# Antibody Fv mutants against a Rhodococcus DUF3558 protein

The binder, an antibody Fv, covered a patch of loops rich in charged and polar side chains on a DUF3558 domain-containing protein from an unclassified Rhodococcus. All structures and binding outcomes here were computed, and none came from an assay.

Target: MSGTAEPVAMELFDPCIVVPDEAIRAAGADPAVVVDQLTVPLDDTWKWCTWKGSDQFLTVFSTTRTLDALRTSPTSDRFSAVDDLGVGAFSFRDRGDQQLAACSIAFDWREGSVVFRAERNLASSVTADVCAVARTGAQAFASSIPR

Starting design: VH: EVKLEESGGGLVQPGGSMKLSCAASGFTFSDYEMDWVRQSPEKGLEWVAEIRSKADNYAIHYAESVKGRFTVSRDDSKSSVYLQMNSLRAEDTGIYYCSGADLLYWGQGTLVTVSA VL: QVVLTQSPGIMSASPGEKVTITCSASSSVSKMYWFQQKPGTSPKLWIYSTSNLASGVPARFRGSGSGTSYSLTISRMEAEDAATYYCQQFTSDSVTFGGGTKLEIK

Folding the sequences together gives this model.
């Protein structure tokens, strides 16, 4: 290894670099408008990037955690199967989010998982369907990028 | 308007039993997990039990302090959650709240007093 | 079991002061939740998933933190903010509350 990076961190892709513009636009976000993260899980098993749109934000996570680990997270609920992103893909919500302000879609990627999370832009008068947004972005990503 | 209304509290002797009920309205009850949380001056807020929704296979978890003595249950057709409390101890004294939807909704609480 | 320790236990603040209440976890947690309770009332969810304000919560409130260290901040204290604040976390099989911080107005 030329650097001192942990082998696990070297295997995670950086969504800011890898996620194609077409997937970002499919989720209604602007590929040119990258915004900073507010709260992150922050260990070496995660990388992410957030893009802003008029009605929603899109965050894409790359993680070495499995779908089983994501499915058993104590801060997530309302897990629902997603048929068109591979075996075991699912959507989920944050516990406490009763206004349905965010939705996440998790699916397999190589030796870990990818999560597409859409959040409402509260400055917009449009109430985004955040699960539809996240799923559309994830589908565009999955058809564009080799597993 | 969401409402949770607890009932069944009162005075009980140590070693006794009591059953609390919580009637819910104003939301689709079967979609949400439900909890019991108690409060006393000595311990503040203390989670007692959760029963998850149908989508989570009605999974149940208890605080260690009540495991084996308390049983949580729900009846989705009646939009109700219950707490059966057996082998009651003085330290079980407190206000018992019904809570739901990831602790978003709270009832007014019902007082349980276990006096020696 | 995750133990949540709140600091301070009691504090006072004048109108307009910045208030910070902390919550320390005995082991790493991914998200923190906060509740407000006034005397004679039930707790109210105040902040969920570390930094999201519950419906109706004034914008002067902020939640932050990660790992074992979390905080609730009020940018400018108002009289109506006097209450007890509890932090709370979920694990896979349990829920834990902090001991509470009683915030009083001077």

Binder residues carry H: for the heavy chain or L: for the light chain, and target residues have no prefix. Numbering is sequential along each chain. Each mutant was made from, and compared with, the best design so far, called the reference.

In the starting design, H:E33, H:E50 and H:D102 formed salt bridges with the target's R95, with the like-charged H:R52 nearby. L:Y33 lay against R95 and hydrogen-bonded to its backbone, while L:F90 touched both P74 and R95. Farther out, L:K31 met T75 and paired with D94, L:Y48 covered G96 and D97, and H:L104 rested against Q98.

## H:D56V

With H:D56V in place, the binder was predicted to underperform the reference. The aspartate, in CDR-H2, had only grazed F79, yet the valine mutant could not be placed reliably on the target. So faint a contact did not explain the loss. The starting design remained the reference.

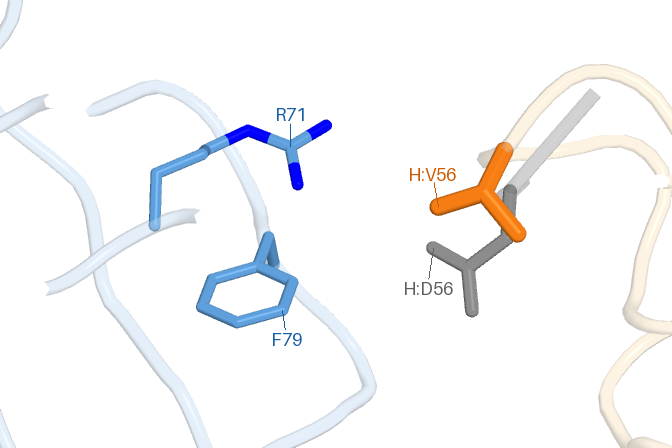
H:D56V laid onto the reference pose near R71 and F79, with the old side chain gray, the new one orange and target residues blue. The close-ups each come from a single predicted structure, whose polar contacts are dashed; some don't hold up in repeat predictions, and the text doesn't count them.

## H:D102S

Relative to the reference, H:D102S was predicted to bind better. This CDR-H3 aspartate had formed a salt bridge with R95 but also sat close to the negative D77. Serine stayed against R95 and hydrogen-bonded to both. A small neutral hydroxyl can serve neighbours of either charge, and relief of the repulsion may have outweighed the lost salt bridge in this background. The mutant became the reference.

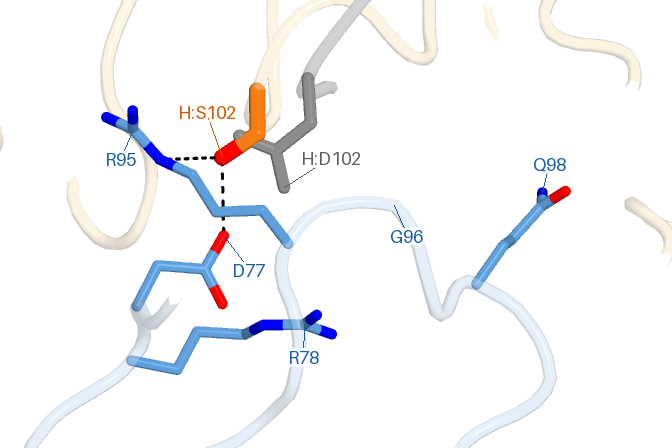
H:D102S with target residues D77, R78, R95, G96 and Q98.

## H:S102R

Versus the reference, H:S102R bound far worse in the prediction. Serine had linked D77 and R95 through hydrogen bonds, whereas arginine left the complex without a dependable arrangement. Although it could in principle pair with D77, arginine was probably too long for the site and brought positive charge next to R95. Serine was kept.

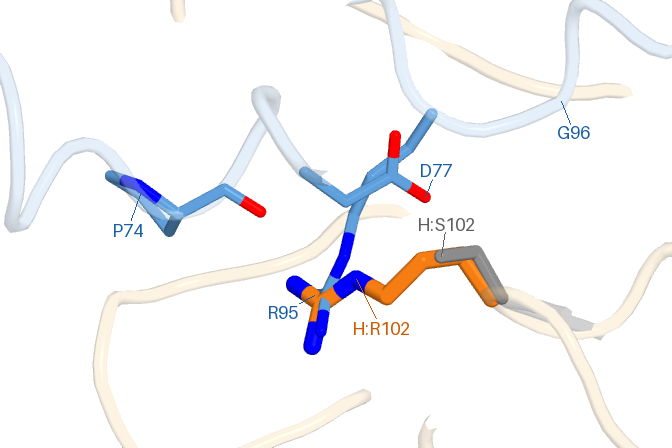
H:S102R laid onto the reference pose, with P74, D77, R95 and G96.

## L:Y33E

L:Y33E was a large predicted setback. The CDR-L1 tyrosine had lain against R95, and with glutamate no convincing binding mode emerged. An acid might seem a natural partner for arginine, but the result suggested that charge could not replace the broad face of the ring. The mutation was dropped.

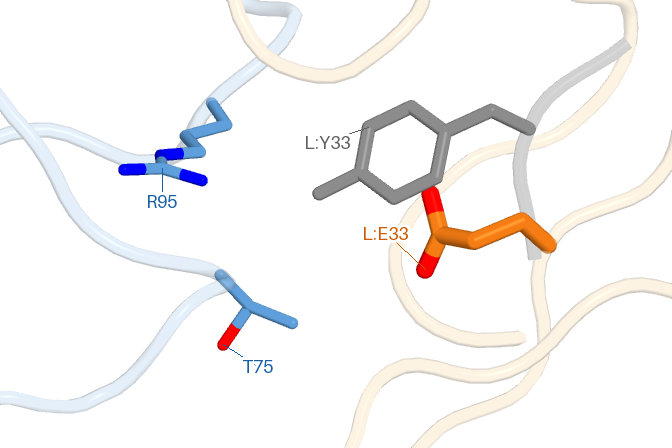
L:Y33E with target residues T75 and R95.

## H:R52I + H:S102F + L:Y48I + L:S92K

In the H:R52I + H:S102F + L:Y48I + L:S92K mutant, predicted recognition of the target was far poorer than in the reference. Beforehand, H:R52 in CDR-H2 had sat near R95, and H:S102 had hydrogen-bonded to D77 and R95. The framework residue L:Y48 had covered G96 and D97, hydrogen-bonding to the latter, and L:S92 in CDR-L3 had brushed P74.

The mutant's position on the target was uncertain. Crowding by H:F102 or loss of the L:Y48 contacts was plausible, but no single mutation could be blamed. None was carried forward.

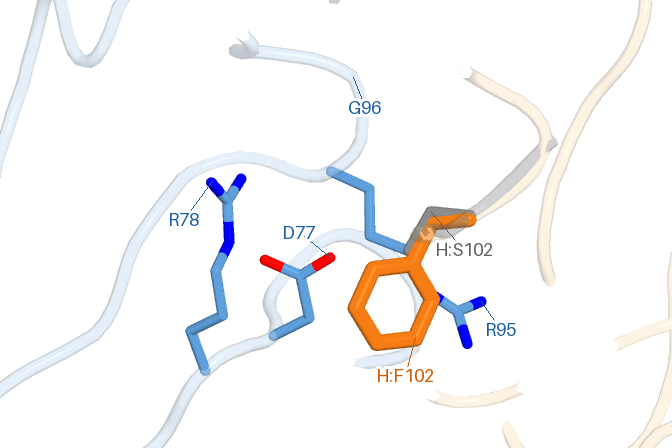
H:S102F laid onto the reference pose, with D77, R78, R95 and G96.

## H:Y32S

With H:Y32S in place, the binder appeared to match the reference in computed binding. The CDR-H1 tyrosine had leaned on R78, while serine made no lasting contact with the target. The ring therefore seemed to contribute little here. With nothing gained, the reference stayed as it was.

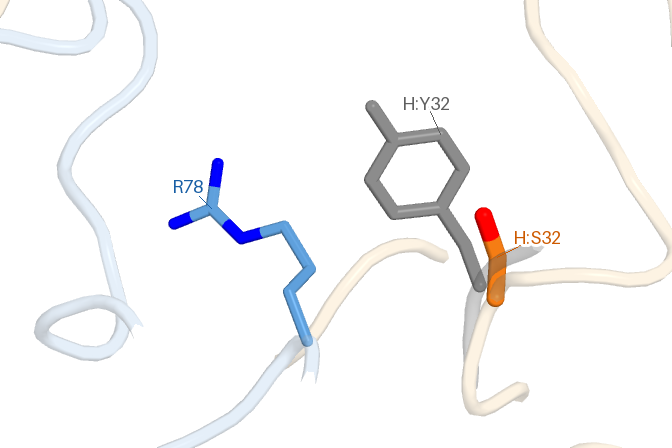
H:Y32S with target residue R78.

## L:Y33R

Relative to the reference, L:Y33R was expected to bind far worse. It removed the ring that had rested on R95, and the model found no trustworthy placement for the Fv. Repulsion from R95 may have contributed, but glutamate had also fared badly, so loss of the tyrosine was the simpler explanation. L:Y33 was retained.

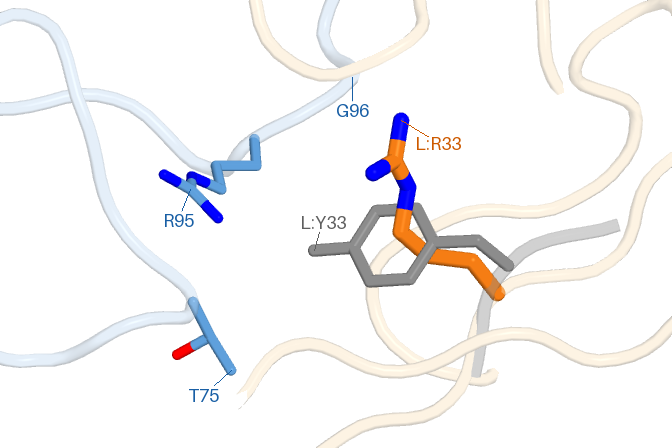
L:Y33R with target residues T75, R95 and G96.

## H:E33S

Versus the reference, H:E33S was modelled as binding about equally well. The CDR-H1 glutamate had formed a salt bridge with R95, which serine scarcely reached. That bridge appeared dispensable, perhaps because H:E50 still offered R95 a countercharge. The mutation was not adopted.

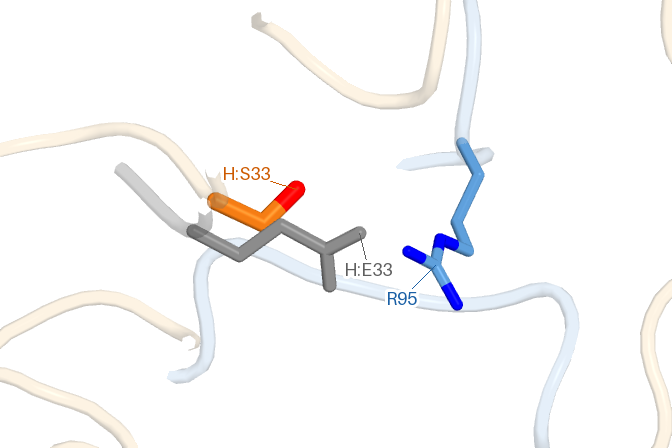
H:E33S with target residue R95.

## L:S92P

L:S92P was likely a wash, according to the prediction. Proline settled against P74, which serine had only skimmed, and elsewhere the backbone of H:A55 gained a hydrogen bond to R71. The added contacts brought no evident advantage, and serine stayed.

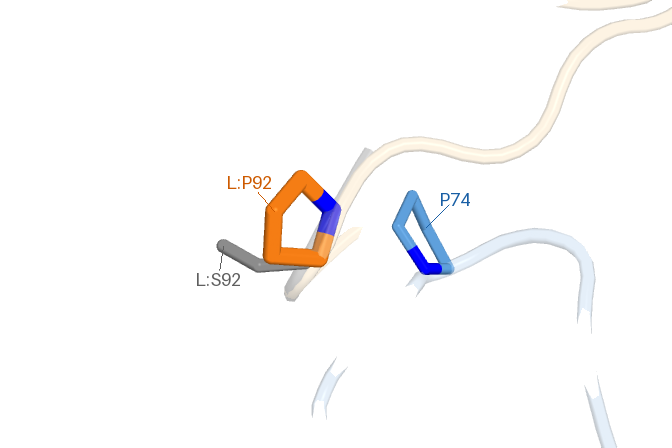
L:S92P with target residue P74.

## L:F90L

In the L:F90L mutant, computed recognition of the target was poorer than in the reference. The CDR-L3 phenylalanine had touched P74 and R95. Leucine kept P74 but exchanged R95 for T75, which L:Y33 now also contacted. A flat ring probably suited the surface of R95 better than a branched aliphatic chain did. Phenylalanine was kept.

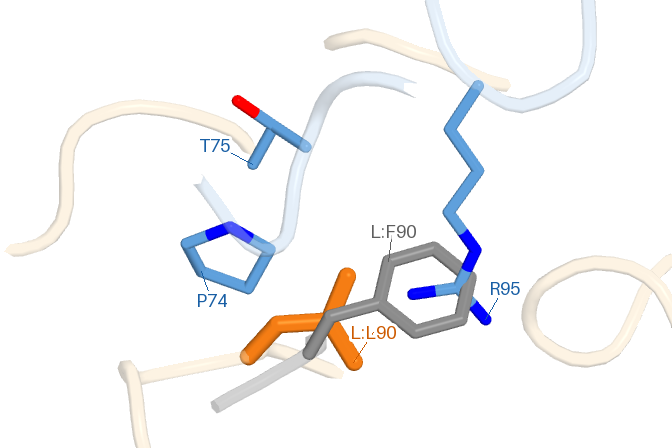
L:F90L with target residues P74, T75 and R95.

## L:Y33Q

With L:Y33Q in place, the binder was predicted to fall far short of the reference. The tyrosine against R95 was again removed, and again no reliable complex resulted. Acidic, basic and neutral polar replacements had now all done badly, pointing to a need for the aromatic ring. The reference was unchanged.

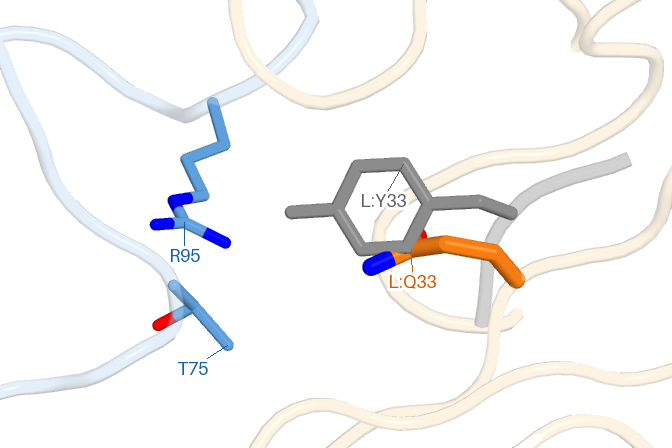
L:Y33Q with target residues T75 and R95.

## H:L104G

Relative to the reference, H:L104G was predicted to bind far better. The CDR-H3 leucine had pressed its side chain against Q98, whereas glycine hydrogen-bonded to Q98 through its backbone. Removing the side chain may have let the polar glutamine approach the main chain, or freed the loop to take a more suitable shape. This mutant, carrying H:D102S + H:L104G, became the reference.

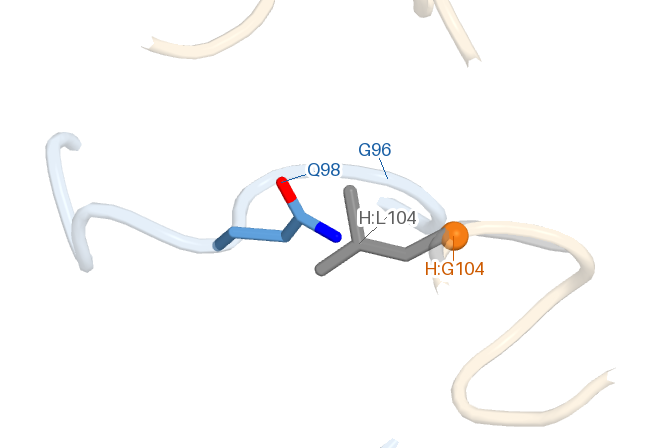
H:L104G with target residues G96 and Q98.

## L:K31Y

Versus the reference, L:K31Y bound worse in the model. The CDR-L1 lysine lay against T75 in the reference, which no longer showed its initial salt bridge with D94. Tyrosine kept T75 and also reached V40, so the contacts did not account for the decline. A flexible positive side chain may have been preferable near D94. Lysine was retained.

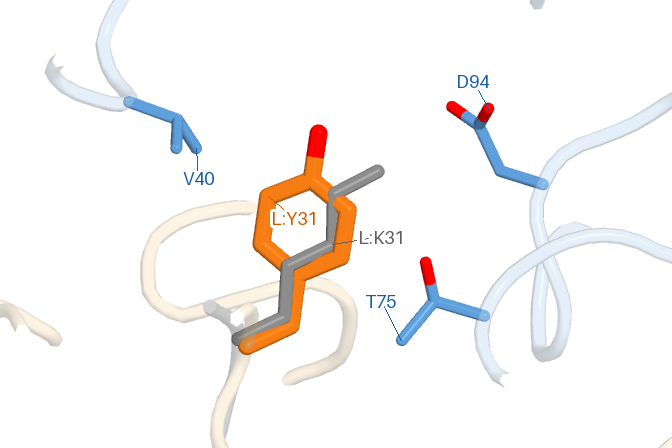
L:K31Y with target residues V40, T75 and D94.

## H:S102Q

H:S102Q was a large setback in predicted binding. Glutamine kept the hydrogen bond to D77 and pressed against both D77 and R95, but lost serine's hydrogen bond to R95. Together with the arginine result, this suggested that long side chains fitted poorly here even when polar. The mutation was discarded.

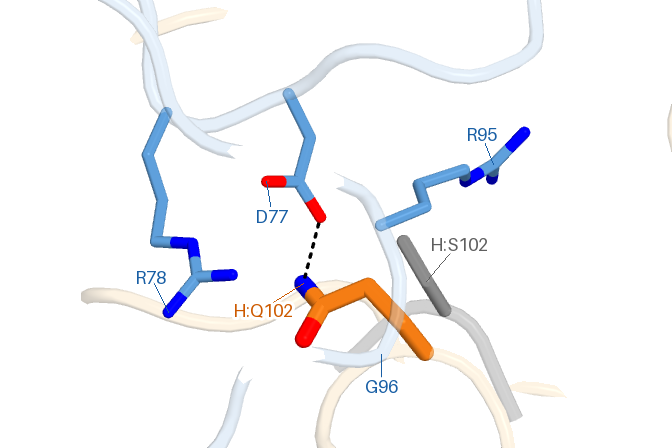
H:S102Q with target residues D77, R78, R95 and G96.

## H:Y32R + H:S102D + L:S30V + L:S55G

In the H:Y32R + H:S102D + L:S30V + L:S55G mutant, predicted recognition of the target was improved over the reference. H:R32 stayed against R78, as tyrosine had, despite their like charges, and added a salt bridge with D77 and a hydrogen bond to Q98. H:D102 traded serine's hydrogen bonds for salt bridges with R78 and R95, lay against R95 and G96, and hydrogen-bonded to the G96 backbone. It was again close to the negative D77.

In CDR-L1, L:V30 made firmer contact with T75 than serine had, while in CDR-L2, L:G55 nearly lost serine's contact with Q99. The backbone hydrogen bond to Q98 moved from H:G104 to H:A101.

By pairing with D77, H:R32 may have offset the repulsion that had seemed to count against H:D102 earlier. No mutant isolated that effect, so the gain belonged to the set, and all four mutations were carried forward.

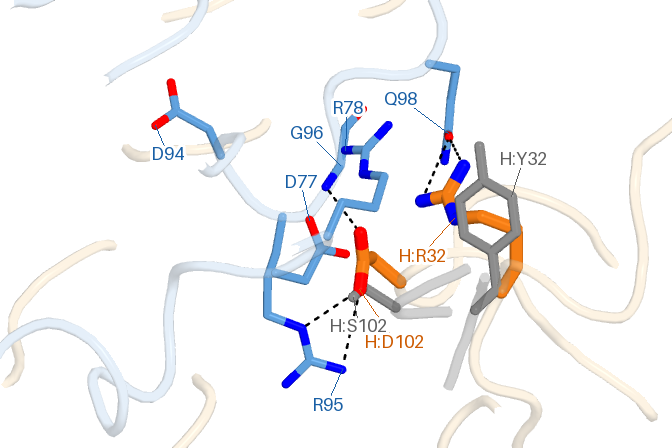
H:S102D and H:Y32R with target residues D77, R78, D94, R95, G96 and Q98.

## Resulting design: H:Y32R + H:L104G + L:S30V + L:S55G

That last mutant was the best overall, with a confidently modelled interface and far better predicted binding than the starting design. Position H:102 had returned to its original aspartate.

Final design: VH: EVKLEESGGGLVQPGGSMKLSCAASGFTFSDREMDWVRQSPEKGLEWVAEIRSKADNYAIHYAESVKGRFTVSRDDSKSSVYLQMNSLRAEDTGIYYCSGADLGYWGQGTLVTVSA VL: QVVLTQSPGIMSASPGEKVTITCSASSSVVKMYWFQQKPGTSPKLWIYSTSNLAGGVPARFRGSGSGTSYSLTISRMEAEDAATYYCQQFTSDSVTFGGGTKLEIK

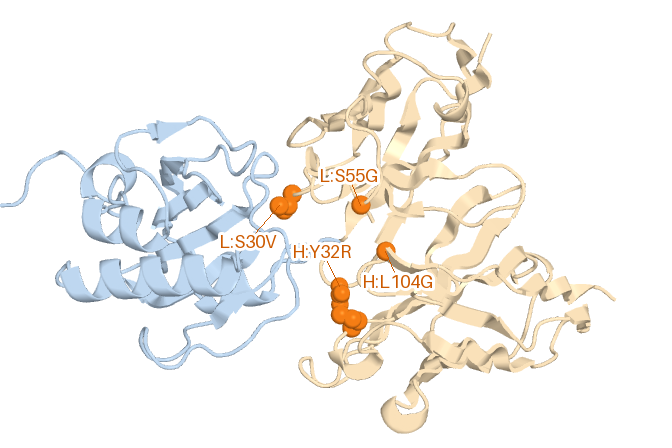
The whole final complex, with the target pale blue, the binder pale orange and side chains that differ from the start as orange spheres.

## What the predictions favored

The predictions favored an interface built around R95, with aromatic rings at L:Y33 and L:F90 and acidic partners nearby. H:E33 and H:E50 supplied that charge, although H:E33 could become serine at no clear cost and H:E50 was never varied. L:Y48 covered G96 and D97 but was not tested alone.

At H:102 they favored a short polar side chain: serine, or aspartate in a combination that also put arginine at H:32 beside D77, valine at L:30 against T75 and glycine at L:55. Glycine at H:104, near Q98, gave the largest predicted gain of any single mutation, and lysine was preferred to tyrosine at L:31.

Extra contact through L:P92 or L:Y31 did not improve predicted binding. The changes to avoid were long or bulky side chains at H:102, loss of the ring at L:33 or L:90, and valine at H:56.